The target is a response regulator from Azospirillum.

Target sequence: MPIRVLIIEDEPLIVLDLKAILGELGCEVAAVAGTAEEALEAAGRERLDLILADIRLPGPMDGIDAVKAIQARARIPVLFVTGNWRELRDRGLPDAMAIGKPYLPSVLRQAIQTVMGQTVTGNGR

Starting nanobody, numbered sequentially along the chain: DVQLQASGGGSVQAGGSLRLSCVASQNVSRLFLMGWYRQVPGSQRERVALIFEDIKIYAGSVEGRFTISRDNAKNSIYLQMNNLKPEDSAVYYCRAIDGGDYWGQGTQVTVSS

Computed backbone of the complex, before any changes:
């Protein structure tokens, strides 16, 4: 079964790049959301296995807000695509997995595998 | 499988108030996301307000004037619309998202200057 991914990102070229890498990994892009509101709508509509999220989004809520809201109802692994690790820590996500921009495809691939492996293996049980 | 029935539209003068109601066929506390959208002829439906758990999200054009709420005992959500403006004139739709995407029938709101 393919891993179903929500991409939260408002830059079209970054979305295309993420789709290409996810396609190479055999993942399915279930939805793309350019705002936090769209991300909430997609999370209610789609069964999701992974969220790839940028922090910066247009509107009153950003990617951190979107992820926190989704995770209040559904426990879905998240990988942030951001160079701003300090913001993740300062806003209550110190253990969040993140990779910076620009990223190499191999780094993104490994980060996805790590996040999904942690979810599959759980707490080492 | 979620049926939604919206009501409460009407005509008011600018500065007036209206309250829209949406009754769901299922327990609204168990639905993932509910909200109100509006559409003027020739335009796409625009998001007005969403309710998700305890989180309420509003379009910037209505923030401070509109309030979304939920009444679990009546299986309903509401949109209280205060200080209405002519640009709020539209058909208003309620929506539920929970594994599927469900829309109510529209209710017309007309605000005259």
């Amino acid at each position: 079964m393919p891993i179903r991914v929500l991409i939260i990102e408002d830059e079209p070229l970054i979305v295309l790049d993420l789709k290409a890498i996810l396609g190479e990994l055999g993942c399915e892009v279930a939805a793309v959301a350019g705002t936090a509101e769209e991300a909430l709508e997609a999370a209610g509509r789609e069964r999701l296995d992974l969220i790839l999220a940028d922090i910066r989004l247009p509107g009153p809520m950003d990617g951190i807000d979107a992820v926190k809201a989704i995770q209040a109802r559904a426990r879905i692994p998240v990988l942030f695509v951001t160079g701003n690790w300090r913001e993740l820590r300062d806003r209550g996500l110190p253990d969040a997995m993140a990779i910076g921009k620009p990223y190499l495809p191999s780094v993104l691939r490994q980060a996805i595998q790590t996040v999904m492996g942690q979810t599959v293996t759980g707490n080492g049980r | 499988d979620v049926q939604l029935q919206a009501s409460g539209g009407g005509s008011v003068q600018a500065g007036g108030s209206l309250r829209l109601s949406c009754v769901a066929s299922q327990n609204v506390s168990r639905l993932f996301l509910m909200g109100w959208y509006r559409q003027v002829p020739g335009s796409q439906r625009e998001r007005v307000a969403l309710i998700f758990e305890d989180i309420k999200i509003y379009a910037g054009s209505v923030e401070g004037r509109f309030t979304i709420s939920r009444d679990n005992a009546k299986n309903s959500i509401y949109l209280q619309m205060n200080n209405l403006k002519p640009e709020d004139s539209a058909v208003y739709y309620c929506r539920a998202i929970d594994g599927g995407d469900y829309w109510g029938q529209g209710t017309q709101v007309t605000v005259s200057s």

All structures and effects described here come from computation, not from experiment.

## Variant 1

Q: With p.Leu31Lys and p.Leu50Glu, would you predict a stronger or weaker binder?

A: Much weaker, so the starting sequence remains the parent. The nanobody's Leu31, in CDR1, only grazes target Arg73, while Leu50, in CDR2, packs against target Glu37. The variant has no reliable modelled pose. A glutamate beside Glu37 could be repelled, but the effects of the two mutations cannot be separated.

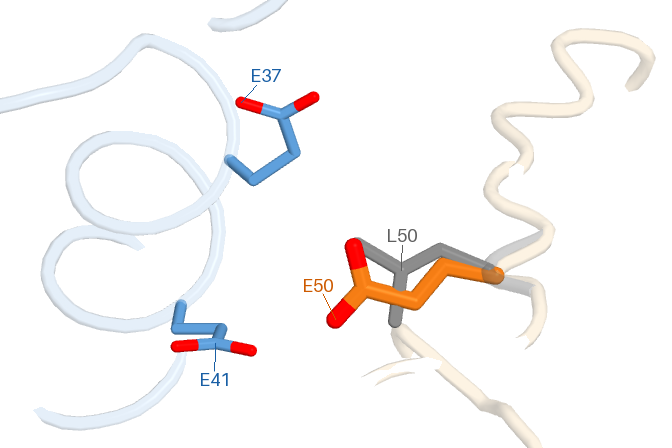
p.Leu50Glu laid onto the parent's pose near target Glu37 and Glu41, with the old side chain gray, the new one orange and target residues blue. In every panel, a dashed line is a polar contact in that particular model; the description keeps to bonds found in a majority of the models.

## Variant 2

Q: Claim: the p.Asp98Ser variant and the parent sequence are predicted to bind about equally. True or false?

A: False; the variant is predicted to bind worse and is dropped. Asp98, in CDR3, hardly meets target Gly44, yet with serine the model finds no dependable pose. So slight a contact does not explain the loss.

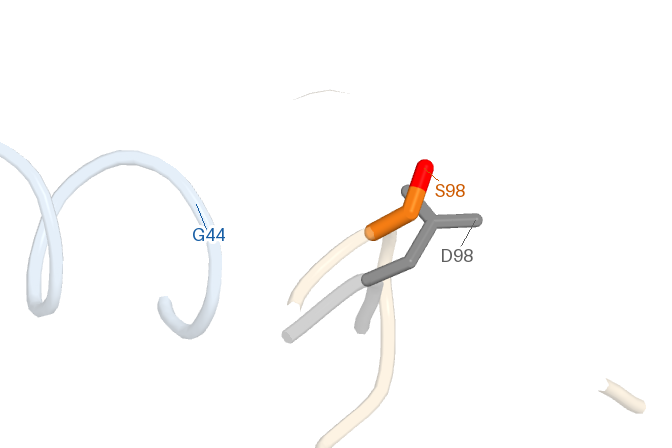
p.Asp98Ser, shown with target Gly44.

## Variant 3

Q: In which direction do p.Arg30Ile and p.Leu31Tyr shift predicted affinity?

A: Sharply downward, and neither is kept. In CDR1, Arg30 makes a backbone hydrogen bond to target Arg73, which Leu31 brushes. The variant cannot be placed with confidence. A branched residue next to a bulky ring might reshape the loop, though either mutation could be responsible.

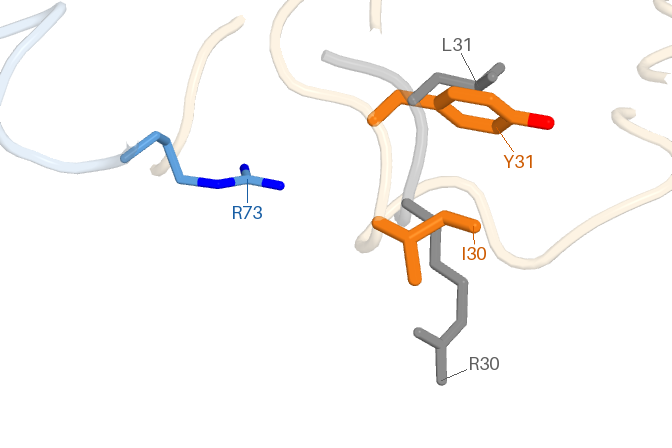
p.Arg30Ile and p.Leu31Tyr, shown with target Arg73.

## Variant 4

Q: Would the p.Ile57Leu variant be expected to bind less well than the parent sequence?

A: No, it is predicted to bind better and becomes the new parent. Both residues at this CDR2 position pack against target Glu37 and Met61, and the nanobody's nearby Ile55 now reaches Met61 too. Leucine is as hydrophobic as isoleucine but branches farther from the backbone, which may let the loop settle more comfortably against the methionine.

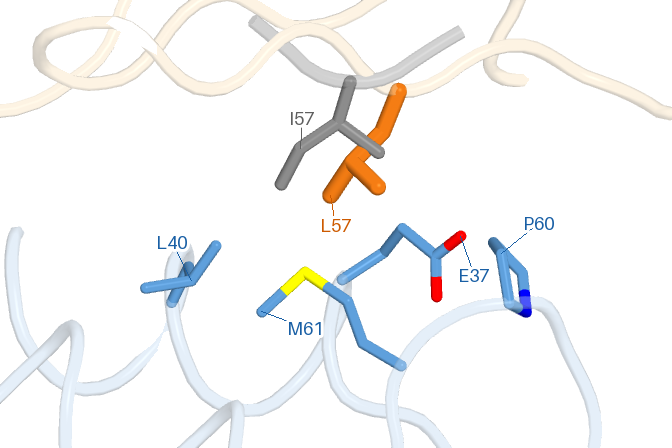
p.Ile57Leu, shown with target Glu37, Leu40, Pro60 and Met61.

## Variant 5

Q: Plainly put, does p.Leu57Phe help or harm predicted binding?

A: It harms it, so Leu57 stays. Phenylalanine retains leucine's contacts with target Glu37 and Met61 and adds one with target Leu40. Touching more of the target is not necessarily a gain: the rigid ring may fit this spot less well than leucine does.

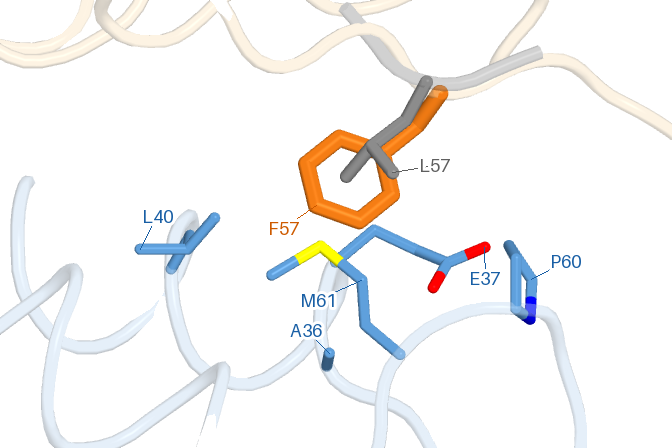
p.Leu57Phe, shown with target Glu37, Leu40 and Met61.

## Variant 6

Q: If p.Gly99Phe and p.Asp101Ser were made, would the modelled binder be stronger or weaker?

A: Far weaker, and the parent stands. In CDR3, Gly99 forms a backbone-to-backbone hydrogen bond with target Gly44, and Asp101 skims target Arg45. No trustworthy pose emerges for the variant. Glycine permits a close approach that phenylalanine might block, but the loss of a negative charge near Arg45 could also contribute.

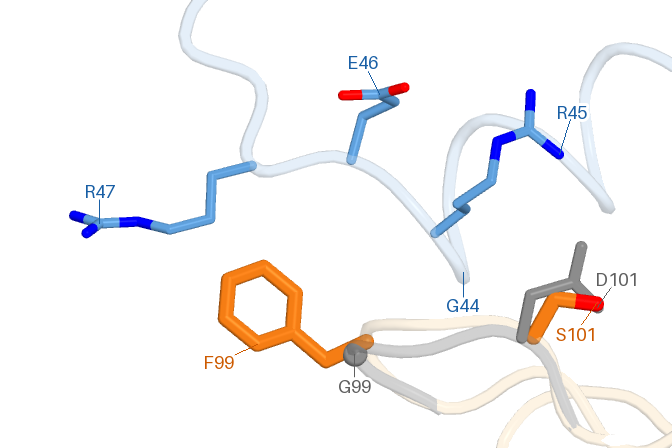
p.Gly99Phe and p.Asp101Ser laid onto the parent's pose, with target Gly44, Arg45, Glu46 and Arg47.

## Variant 7

Q: Claim: p.Leu31His leaves predicted binding about where it is. True or false?

A: False; predicted binding is much worse, and the mutation is discarded. Leu31 makes only glancing contact with target Arg73, yet histidine here is enough to leave the pose uncertain. The contacts offer no explanation. Since the variants carrying lysine or tyrosine here also fare badly, leucine may support the shape of CDR1.

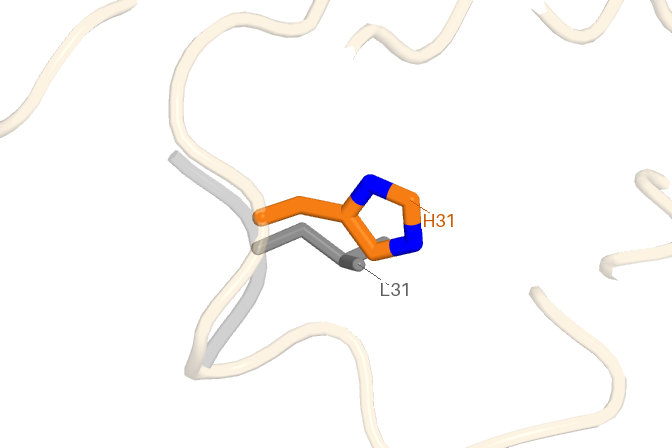
p.Leu31His, with no target residue near enough to be drawn.

## Variant 8

Q: Which way is affinity predicted to move with p.Arg30Ser and p.Glu53Asp?

A: Neither way; it is likely unchanged, and the parent is retained. In the current parent, Arg30 merely brushes target Arg73, and serine does the same. In CDR2, Asp53 preserves both the packing and the salt bridge that Glu53 makes with Arg73, so little changes at the interface.

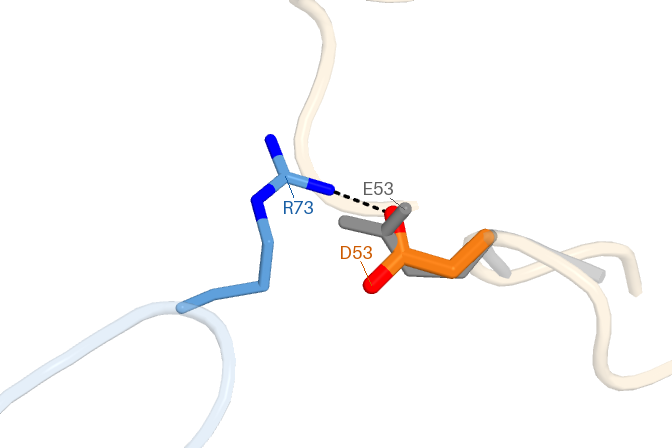
p.Glu53Asp, shown with target Arg73.

## Variant 9

Q: Is the p.Phe52Met variant predicted to bind less well than the parent sequence?

A: No, about as well, though it is not adopted. Like Phe52, methionine at this CDR2 position rests against target Leu40, Ala69 and Arg73, and the nanobody's Ile55 picks up a contact with Ala69. This patch seems to accept a sizeable hydrophobic side chain with or without a ring.

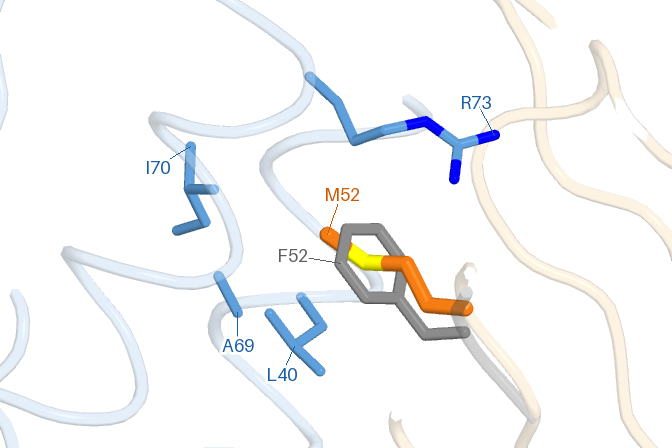
p.Phe52Met, shown with target Leu40, Ala69, Ile70 and Arg73.

## Variant 10

Q: Do p.Leu33Phe and p.Ile55Pro together help or harm predicted binding?

A: They harm it greatly and are set aside. Leu33, in CDR1, lies against target Leu40 and Glu41, and Ile55, in CDR2, against target Met61. The variant's binding mode is unresolved. Phenylalanine could crowd the target helix, or proline could distort CDR2 by restricting its backbone; the pair does not reveal which.

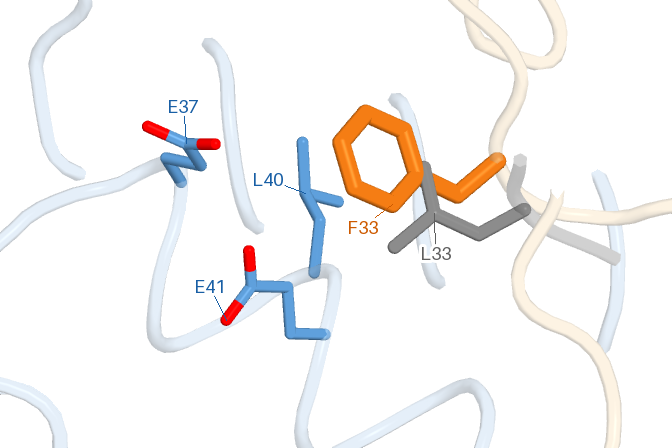
p.Leu33Phe, shown with target Glu37, Leu40 and Glu41.

## Variant 11

Q: Would you expect a stronger or weaker binder from p.Phe52Gly and p.Leu57Val?

A: A far weaker one is predicted, so both are dropped. Phe52 covers target Leu40, Ala69 and Arg73, while Leu57 meets target Glu37 and Met61. Glycine removes one side chain and valine shortens the other, and no convincing pose remains. The combined loss of hydrophobic packing in CDR2 is a plausible cause.

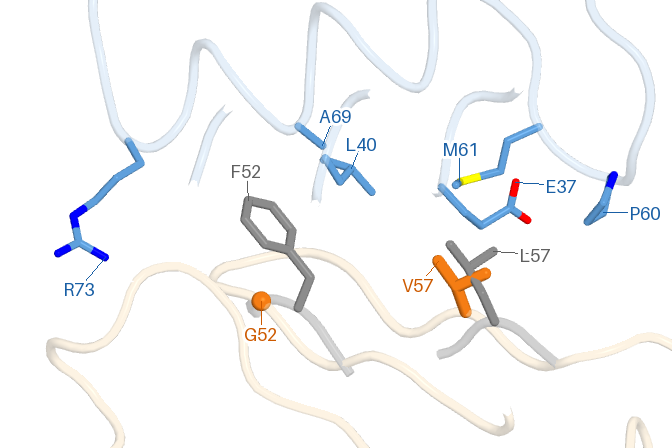
p.Phe52Gly and p.Leu57Val, shown with target Glu37, Leu40, Met61, Ala69 and Arg73.

## Variant 12

Q: Claim: the p.Glu53Gln variant matches the parent sequence in predicted binding. True or false?

A: False; it is predicted to bind worse, and Glu53 stays. Glutamine still packs against target Arg73 but, being neutral, forms no salt bridge. The nanobody's Leu33 also loses its contact with target Leu40. The drop may therefore reflect disturbed packing, and need not come from the missing charge alone.

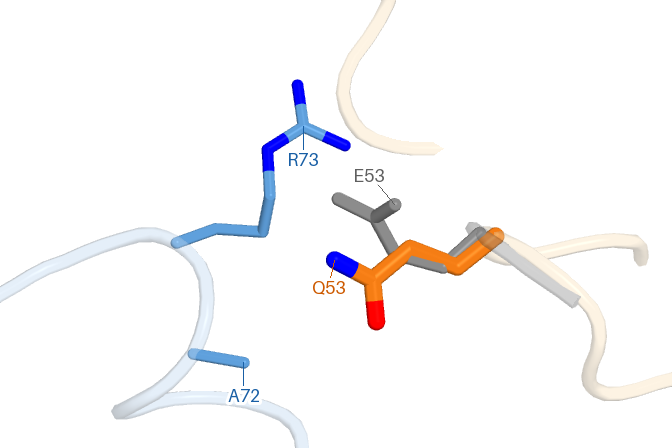
p.Glu53Gln, shown with target Ala72 and Arg73.

## Variant 13

Q: In which direction does p.Asp98Leu move predicted affinity?

A: Steeply downward, and the parent is unchanged. Asp98 has only its marginal contact with target Gly44, yet the leucine variant has no reliable pose. Both serine and leucine fare worse here, suggesting that aspartate helps shape CDR3 or supplies a useful charge, although the contacts establish neither.

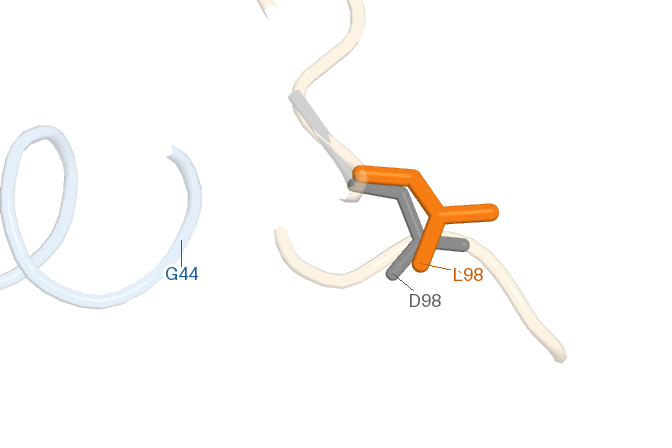
p.Asp98Leu, shown with target Gly44.

## Variant 14

Q: Would a variant with p.Leu50Lys and p.Gly99Arg be expected to bind less well than the parent sequence?

A: Yes, predicted binding is much poorer, and neither is kept. Leu50 packs on target Glu37, and Gly99 hydrogen-bonds to the backbone of target Gly44; the variant cannot be confidently placed. Lysine might seem a good partner for Glu37, but burying a charge is costly, and arginine adds bulk and positive charge near target Arg45. Either could be at fault.

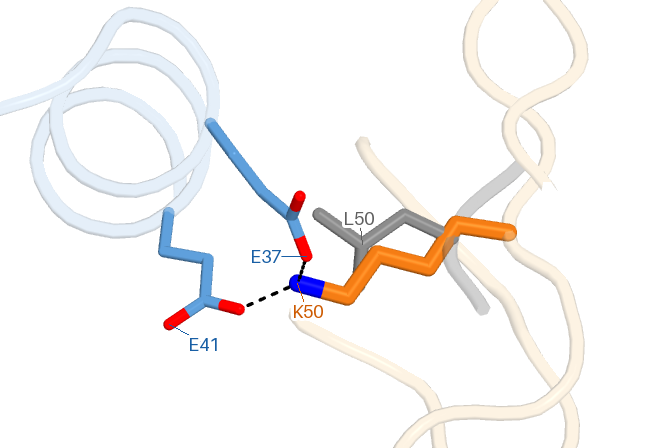
p.Leu50Lys, shown with target Glu37 and Glu41.

## Variant 15

Q: Does p.Glu53Asp on its own help or harm predicted binding?

A: Neither, really, so the parent keeps Glu53. Aspartate is one carbon shorter but makes the same packing contact and salt bridge with target Arg73. The long, flexible arginine can probably adjust to either acid.

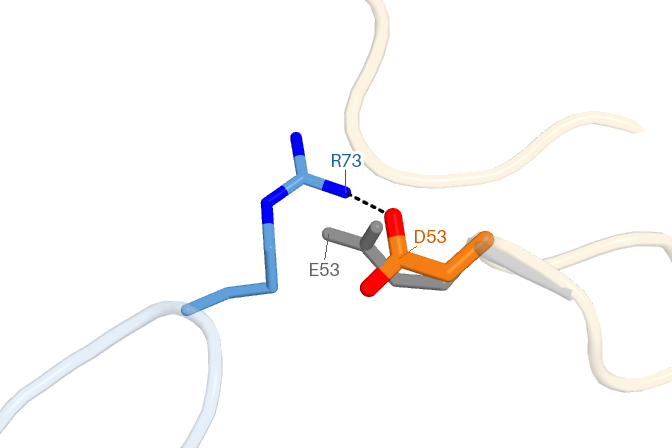
p.Glu53Asp as a single mutation, shown with target Arg73.

## Variant 16

Q: If p.Phe32Trp and p.Asp54Glu were made, would you predict a stronger or weaker binder?

A: Much stronger, and this variant becomes the parent. Phe32, in CDR1, packs against target Ala43, Gly44 and Arg73. Tryptophan keeps these contacts, extends to target Ile70 and Ala74, and hydrogen-bonds to the backbone of target Leu40. Its larger ring system and its NH donor appear well suited to this mostly nonpolar site between helices. Position 54, in CDR2, has no lasting target contact with either acid. The contacts thus point to Trp32, but neither mutation is tested alone.

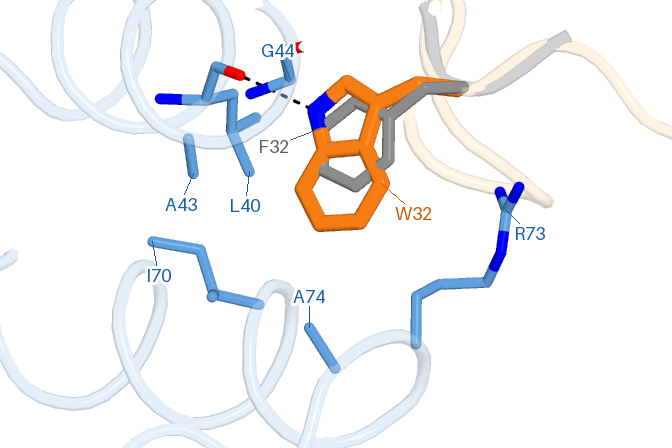
p.Phe32Trp, shown with target Leu40, Ala43, Gly44, Ile70, Arg73 and Ala74.

## Variant 17

Q: Claim: with p.Arg30Ser and p.Glu53Gly, predicted binding about equals that of the parent sequence. True or false?

A: True, and the parent stays. Arg30, which in this parent again makes a backbone hydrogen bond to target Arg73, gives way to a serine with no steady target contact. Gly53 loses the salt bridge and only grazes Arg73. These polar links seem dispensable here, perhaps because Trp32 and Phe52 already pack against that arginine.

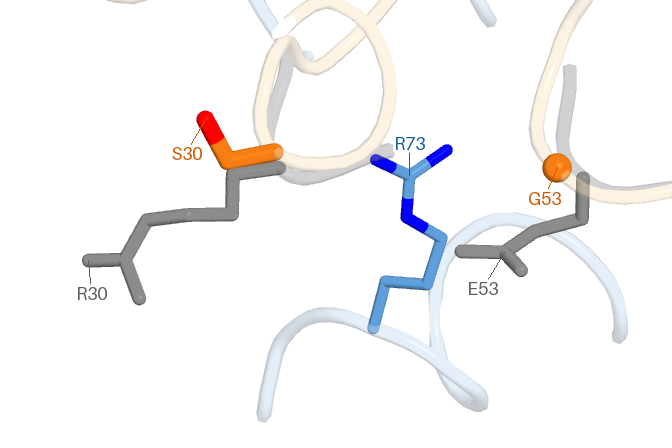
p.Arg30Ser and p.Glu53Gly, shown with target Arg73.

## Variant 18

Q: Which way does p.Trp32Asp shift predicted affinity?

A: Far downward, so Trp32 is retained. Tryptophan bonds to the backbone of target Leu40 and packs across target Ala43, Gly44, Ile70, Arg73 and Ala74. With aspartate, the model reaches no dependable pose. A small, charged side chain presumably leaves this site unfilled, and the nearby Arg73 does not appear to compensate.

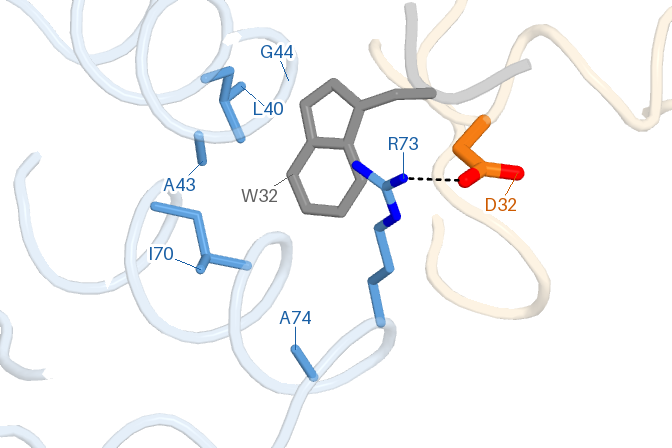
p.Trp32Asp, shown with target Leu40, Ala43, Gly44, Ile70, Arg73 and Ala74.

## Variant 19

Q: Is a variant with p.Phe52Arg and p.Asp98Glu predicted to bind less well than the parent sequence?

A: Yes, far less well, and it is discarded. Phe52 sits against target Leu40, Ala69 and Arg73, and Asp98 just reaches target Gly44; the variant's pose is uncertain. Arginine would put a positive charge on a hydrophobic patch beside Arg73. However, position 98 is sensitive in its own right, so glutamate may contribute too.

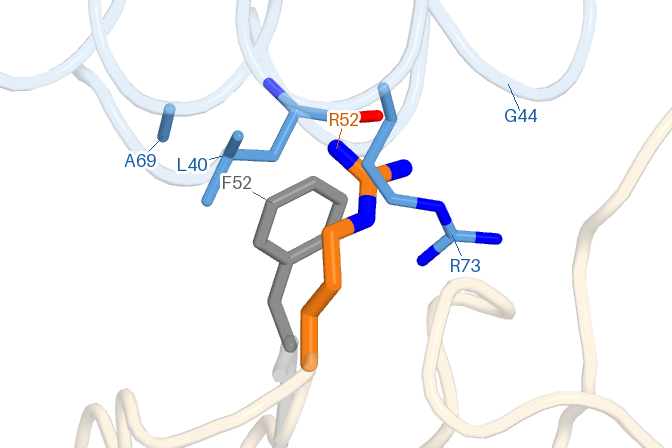
p.Phe52Arg laid onto the parent's pose, with target Leu40, Gly44, Ala69 and Arg73.

## What the predictions favor

The best design is variant 16, which carries p.Phe32Trp, p.Asp54Glu and p.Ile57Leu. It has a confidently modelled interface and is predicted to bind far better than the starting nanobody.

Final sequence: DVQLQASGGGSVQAGGSLRLSCVASQNVSRLWLMGWYRQVPGSQRERVALIFEEIKLYAGSVEGRFTISRDNAKNSIYLQMNNLKPEDSAVYYCRAIDGGDYWGQGTQVTVSS

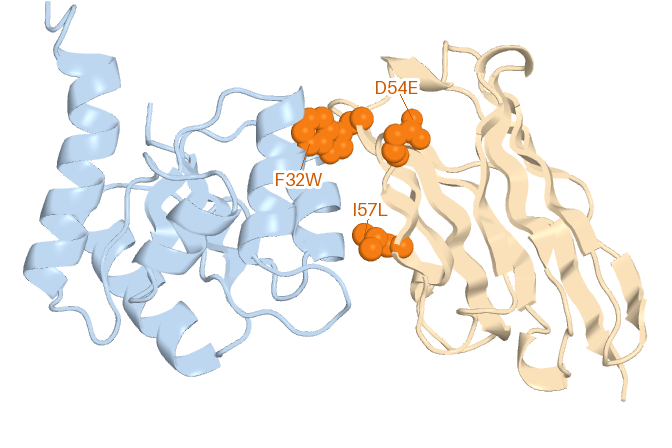
The final complex, with the target pale blue, the nanobody pale orange and side chains that differ from the start as orange spheres.

The predictions favor well-fitted hydrophobic packing on the target's helices. Nanobody position 32 suits a large aromatic residue, with tryptophan spanning target Ala43, Gly44, Ile70, Arg73 and Ala74 and bonding to the Leu40 backbone. Position 52 takes phenylalanine or methionine against target Leu40, Ala69 and Arg73. Position 57 prefers leucine to isoleucine or phenylalanine against target Glu37 and Met61. The nanobody's Leu33, Leu50, Ile55 and Ile97 add further packing, though none is tested singly.

Among the polar contacts, the nanobody's Tyr37, Arg47 and Arg95, never varied, all engage target Glu41, and Gly99 bonds to the backbone of target Gly44. Positions 30 and 53 are more forgiving: 30 accepts serine, and 53 accepts either acid, or glycine alongside Ser30 and Trp32, although glutamine is predicted to weaken binding.

The predictions argue against aspartate at 32 and against replacing Leu31 or Asp98, despite how little those two touch the target. On the weaker evidence of paired mutations, they also discourage charges at 50, glycine or arginine at 52, phenylalanine at 33, proline at 55 and bulky side chains at 99.